Mutant review of a minibinder against an Actinomycetes DUF86 domain-containing protein

Target, the DUF86 domain-containing protein: MSDASDAKARDAAERVVAVCDVLAQLAQTDLTSFVDDIRTQWAVEMGLIRIGEAVNRIPADVLQRFPDQPWPLMVAMRNFAAHQYDDLDPRRVWRTLTSDVPALRTYLVETVLPGLA

Starting minibinder, 73 residues: SEDENEPWYWSEPIEMLFERAMKIKKKEKEGKATEEEKKPKEDILNIFINLYETVKSKKMKRRALEYIKEVLQ

Computed backbone of the complex, before any changes:
Amino acid sequence: MSDASDAKARDAAERVVAVCDVLAQLAQTDLTSFVDDIRTQWAVEMGLIRIGEAVNRIPADVLQRFPDQPWPLMVAMRNFAAHQYDDLDPRRVWRTLTSDVPALRTYLVETVLPGLA
Amino acid sequence: SEDENEPWYWSEPIEMLFERAMKIKKKEKEGKATEEEKKPKEDILNIFINLYETVKSKKMKRRALEYIKEVLQ
């Protein structure tokens, strides 16, 4: 049970890390440029959705072992796109991109992945 | 407890979810909310409940609970 759940979690977590790496490249700019760059904004938003999709594949029993990230909020980002929401403020996306994504990557690489069988 | 010093991750998404739920609540109070809009508000409440139940951070638990109360008030 836990070995199969851990294998599935490892695959999903590695996918999240890969998305985080793409997002880090897109963050190689500044806030002013990002606000004026709709193409980059769309790419970042899709990356955040992909993170949510991959996190959604992680078994709940595994996520419960790693409670220092708010996994439900990442899954919720996927649902934002599906429900056609109000304008997304690019400054808020920028804070998620430049603060939360790197912290998630660090947690996955330094804590989650090493904690899997 | 060191909860006040804990990093708060993904705070912008929780604020965006809250703002959307409060917009729907305002429409409901004005008699303008559609049946279609009830589902998104319920989904957001469920996200906050799940967050409250699963996260370690007492800061985030308090924020989730506060937002649940505000949306339902």

The site is a mostly nonpolar surface formed by target P70, P72, L73, M74, A76, M77, F80 and L88, bordered by the charged D68, R92, R95 and D100. The binder covers it with its first two helices, nearby loops and one residue of helix 3. All structures and binding effects here are computed predictions, with no experimental measurement behind them. Every mutation is in the binder and is made on the running best, initially the starting design.

M16L/M60A has a strongly unfavorable predicted effect on binding. Beforehand, binder M16 in helix 1 lies against target L88 and R92, and binder M60 in helix 3 against target P70. The mutant cannot be placed reliably on the target. Shortening both side chains may remove support at separate parts of the site, but their effects cannot be told apart.

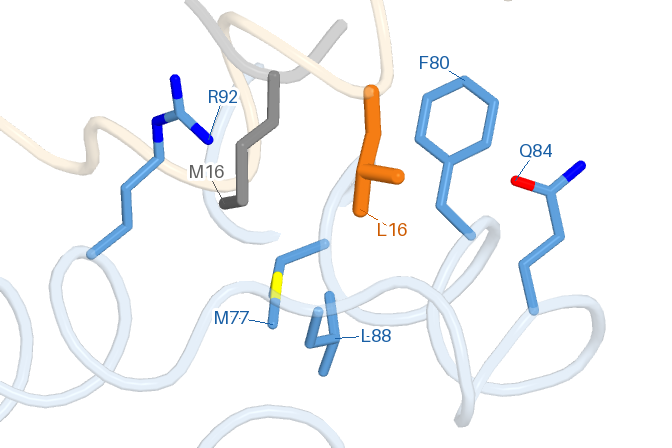
M16L near target M77, F80, L88 and R92, with the old side chain gray, the new one orange and target residues blue. Here and below, any dashes link polar atoms that lie close in one sampled model; the description keeps to bonds found in a majority of the models.

The binding outlook for E12Q/I14F is likely neutral. In helix 1, Q12 still touches target R92 and R95 but exchanges the salt bridges for a hydrogen bond to R92. Binder F14 meets target L73, as the isoleucine does. Either both mutations matter little or they offset each other, and the pair is not kept.

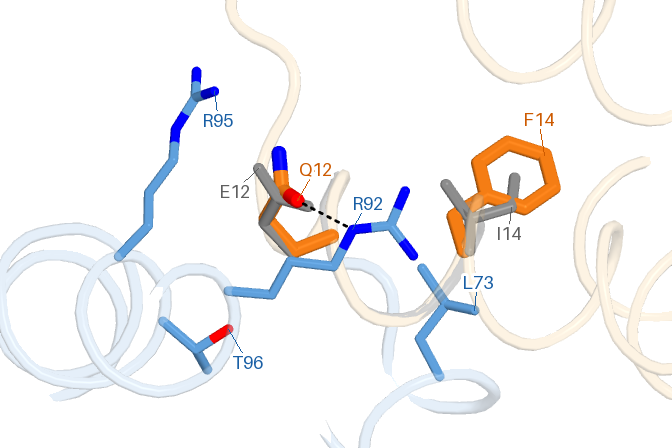
E12Q/I14F with target L73, R92, R95 and T96.

After E12S/M16E, the binder is predicted to hold the target far more loosely than the running best does. The pair removes the carboxylate that bridges target R92 and R95 and puts a charge where methionine meets target L88. No dependable bound structure emerges, so the cause remains open.

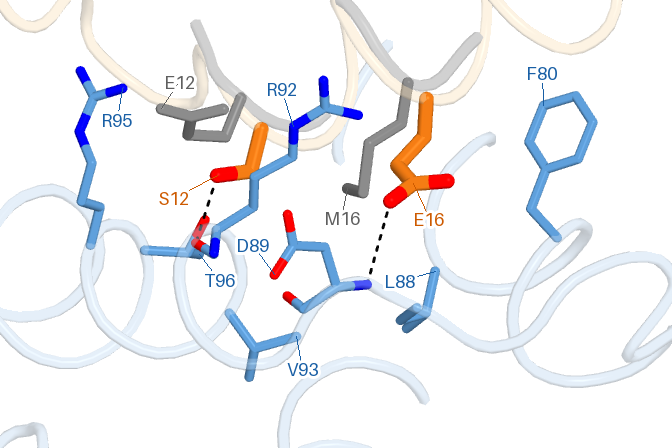
E12S/M16E with target F80, L88, R92 and R95.

The binder bearing E12F underperforms the running best in the predictions. The ring reaches target M77, L88, R92, V93 and T96, but the position loses its salt bridges. Although binder E15 now pairs with target R92, binder K56 loses its backbone hydrogen bond to target P67. The added nonpolar contact apparently does not repay these changes.

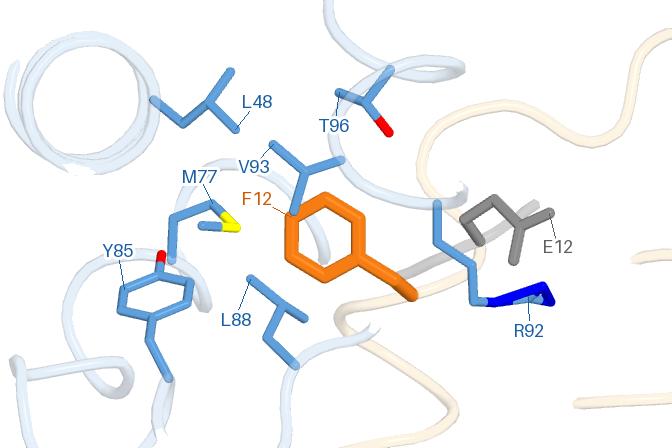
E12F among target M77, L88, R92, V93 and T96.

Benchmarked against the running best, I14F alone ranks higher for predicted binding and is carried forward. Both side chains rest on target L73, so the gain involves no new partner, though the larger ring may cover that leucine better. The result also suggests that E12Q cancels this benefit in the earlier pair.

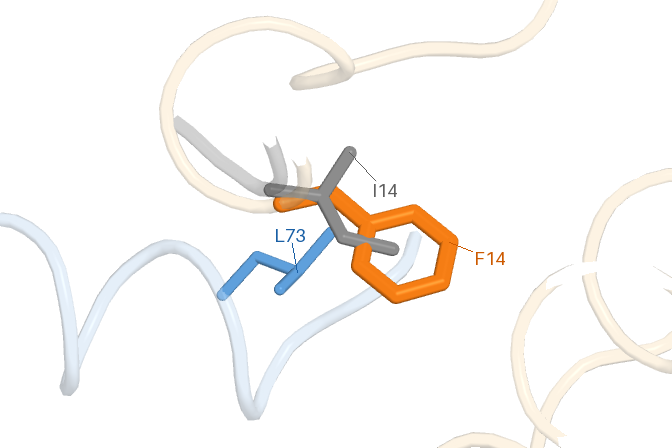
I14F beside target L73.

S11E/E12Y leaves the modelled hold on the target about as it was, and is not kept. Binder position 11 only grazes the target with either side chain. Y12 gives up the salt bridge to target R92, lies against M77, L88, R92 and V93, and hydrogen bonds to the backbone of target D89. Binder E19 also loses its bridge to that arginine, so gains and losses plausibly balance.

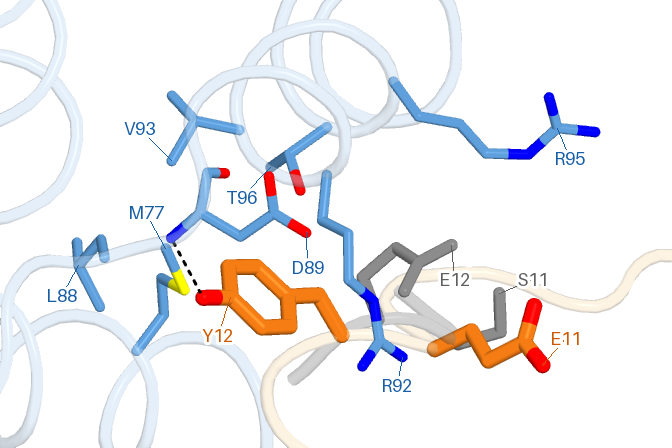
S11E/E12Y with target M77, L88, D89, R92 and V93.

The computed effect of E12V/R20E on binding is unfavorable. V12 still touches target R92 but cannot pair with its charge, and no longer reaches R95. Further along helix 1, binder R20 leans on target F80, whereas E20 finds no stable partner. Either loss could account for the decline.

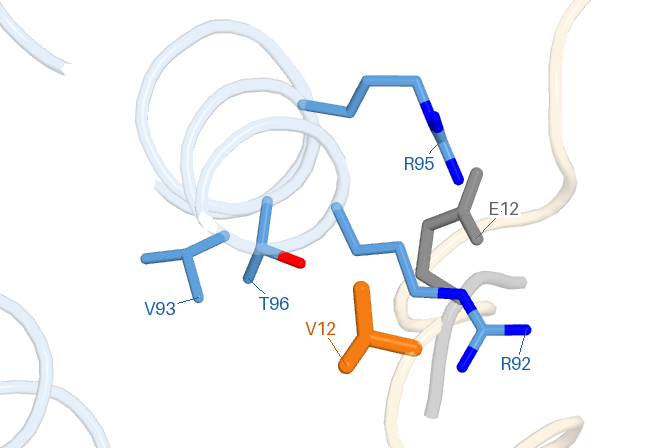
E12V with target R92, V93, R95 and T96.

For F14M/L51F, the predicted binding outlook is strongly negative. M14 stays on target L73, and F51 in helix 2 adds target P72 to the leucine's contacts with P70 and L73. However, binder V55 and M60 come away from target P70, and binder K56 loses its salt bridge to target D68. The larger ring may push its neighbors off the surface, although losing the ring at position 14 could also contribute.

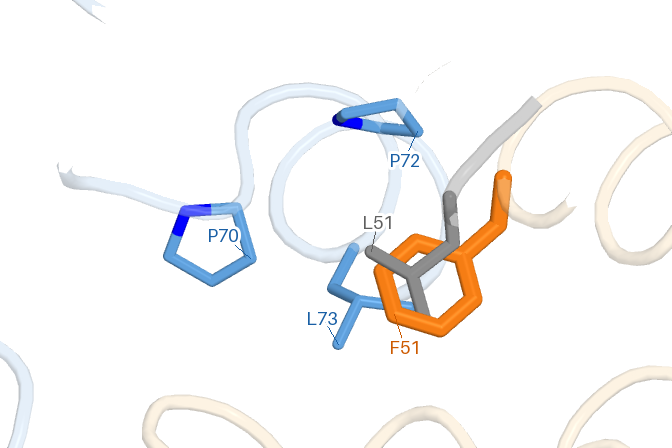
L51F against target P70, P72 and L73.

After Y9L/L17F, the binder is expected to hold on about as tightly as the running best, which stays unchanged. In the loop before helix 1, L9 keeps target P70 but loses Q69 and A103. Within the helix, F17 extends the leucine's contact with target A76 and F80 to L73 and M77. Broader coverage at one position may compensate for less at the other.

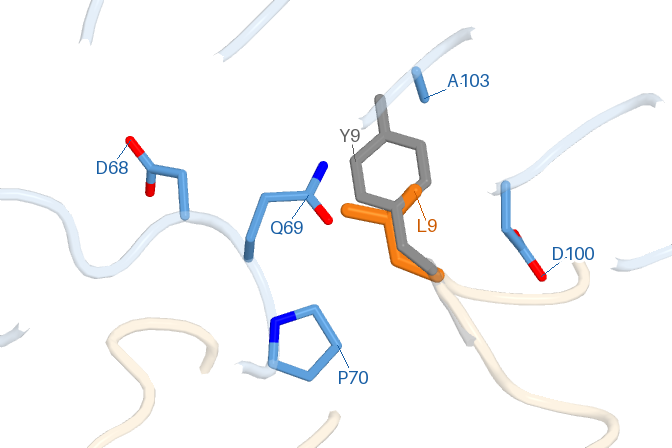
Y9L with target Q69, P70 and A103.

The binder bearing L17V falls short of the running best in predicted binding. Leucine spans target A76 and F80, while valine reaches only F80. Position 17 seems to need that reach, and a beta-branched side chain is also generally less suited to a helix.

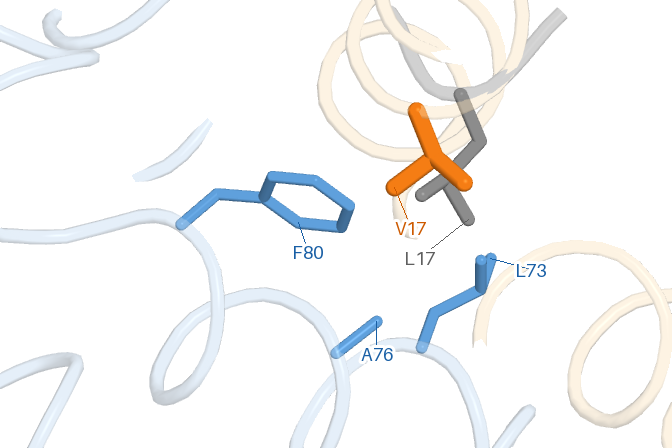
L17V with target L73, A76 and F80.

Against the running best, W10F/E12D ranks higher for computed binding, and both mutations are kept. Loop residue F10 retains the tryptophan's contacts with target P70, L73, M74, M77, T96 and D100, including the backbone hydrogen bond to D100, and trades target L48 for L104. Binder D12 forms salt bridges with target R92 and R95, where the glutamate it replaces bridges only R92. A better ring fit, a better placed charge or both could explain the gain.

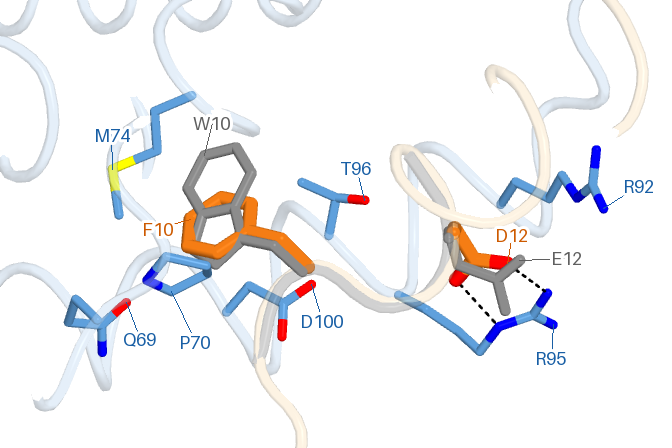
W10F/E12D with target P70, M74, R92, R95 and D100.

E19K/T54F leaves the predicted hold far looser. Binder E19 pairs with target R92, so lysine would put like charges together. Binder T54, in helix 2, only skims target P67 and P72, and there may be no room for a ring. Both explanations are tentative because the mutant has no reliable placement.

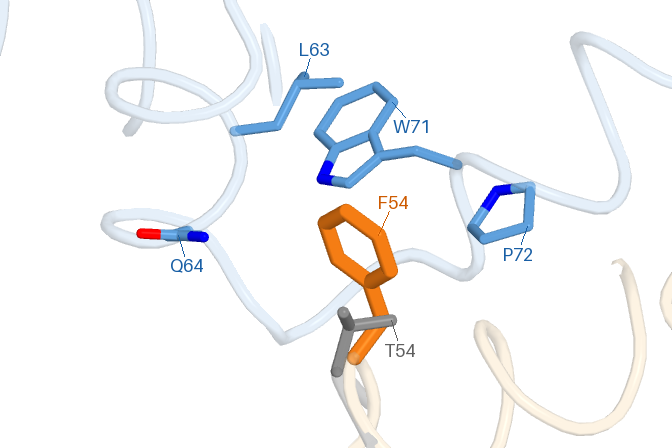
T54F, with the mutant laid onto the earlier design's pose, near target L63, Q64, W71 and P72.

The predicted effect of L17E/L51V is strongly unfavorable, and the binder sits differently on the target. E17 keeps target F80 but loses A76, while V51 has no lasting contact in place of the leucine's with target P70, P72 and L73. Charging one nonpolar contact and shortening another probably unsettles both helices, though neither mutation is isolated.

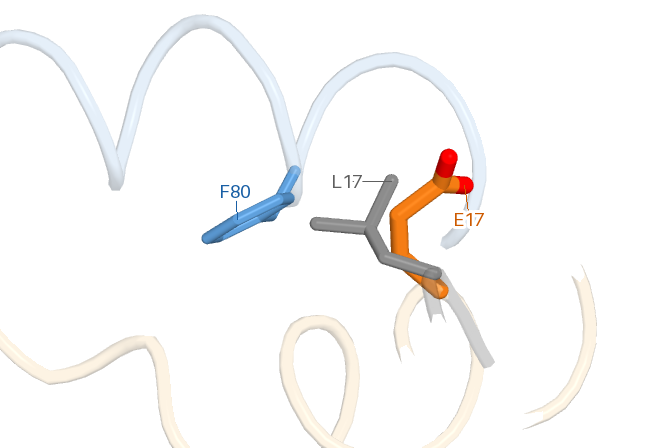
L17E beside target F80, with the old binder laid onto the new pose.

The binding outlook for W8I/I47T is likely positive, and this mutant becomes the running best. Binder loop position 8 only brushes target D100 before and after. In helix 2, T47 keeps target P72 and loses A76, while binder M16 and R20 both gain target Y85. A small shift in seating may help, but the contacts at the mutated positions do not explain the gain.

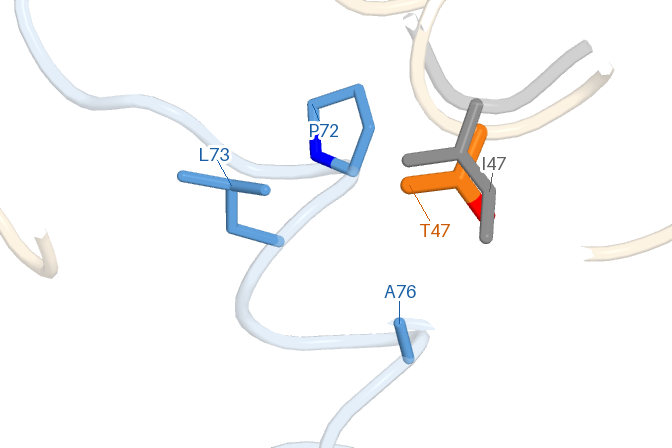
I47T with target P72, L73 and A76.

With Y9L/D12G, the modelled grip is about as tight as that of the running best, and the pair is not kept. L9 again retains only target P70, and G12 gives up the salt bridges to target R92 and R95. Binder E15 picks up a bridge to R95, which suggests that a neighboring acid can partly stand in for position 12.

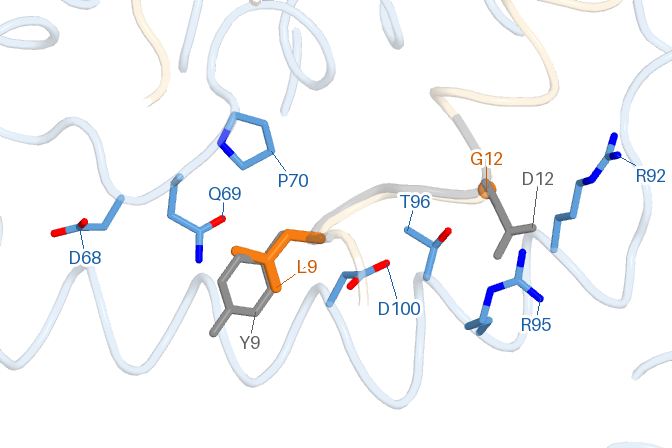
Y9L/D12G with target Q69, P70, R92, R95 and T96.

The binder bearing D3E/M16E performs like the running best in the predictions and does not replace it. Binder loop position 3 has no settled contact either way. E16 loses target Y85 but stays against F80 and L88 and forms a salt bridge with R92. Glutamate is therefore tolerated here, so the poor result for E12S/M16E may reflect the serine, the combination or the earlier background.

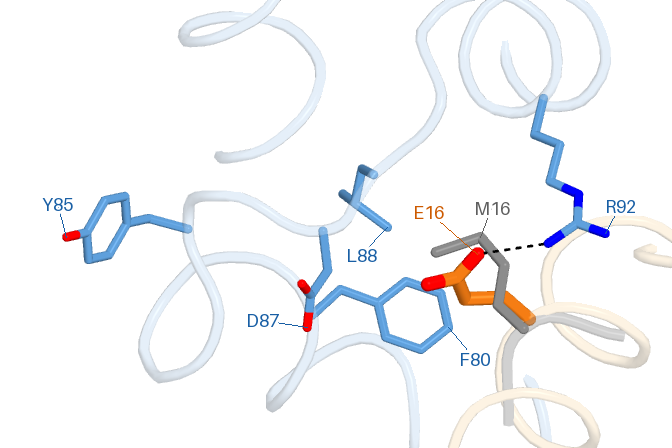
M16E with target F80, Y85, L88 and R92.

The best design overall carries W8I/W10F/E12D/I14F/I47T. It ranks far above the start for predicted binding, and its interface is modelled with confidence.

Final sequence: SEDENEPIYFSDPFEMLFERAMKIKKKEKEGKATEEEKKPKEDILNTFINLYETVKSKKMKRRALEYIKEVLQ

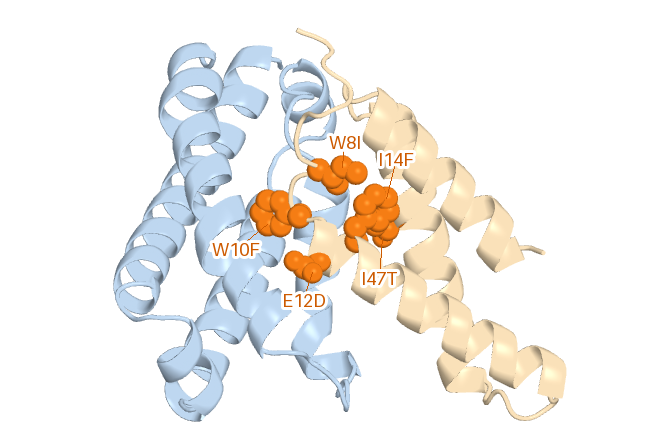
The whole final complex, with the target pale blue, the binder pale orange and side chains that differ from the start as orange spheres.

The predictions favor a binder that covers the target's nonpolar surface from P70 to F80 with well-sized hydrophobic side chains. Binder F10 sits among target L73, M74, M77 and L104 with its backbone bonded to D100, and binder F14, the only gain traced to a single mutation, covers target L73. Binder position 17 suits leucine, with phenylalanine tolerated alongside Y9L. Binder L51, V55 and M60 gather around target P70, and threonine suffices at position 47 when paired with W8I.

At the rim, the predictions favor acids facing target R92 and R95, supplied by binder D12 and E19, while binder K23 pairs with target D87. Binder positions 12 and 16 have some latitude where other polar contacts form, and methionine at 16 covers target F80, Y85 and L88. The single mutations to avoid are L17V and E12F. On the less direct evidence of paired mutations, the predictions also discourage resizing L51, charging position 17, shortening M16 and M60 together, and the combinations E12S/M16E, E12V/R20E and E19K/T54F.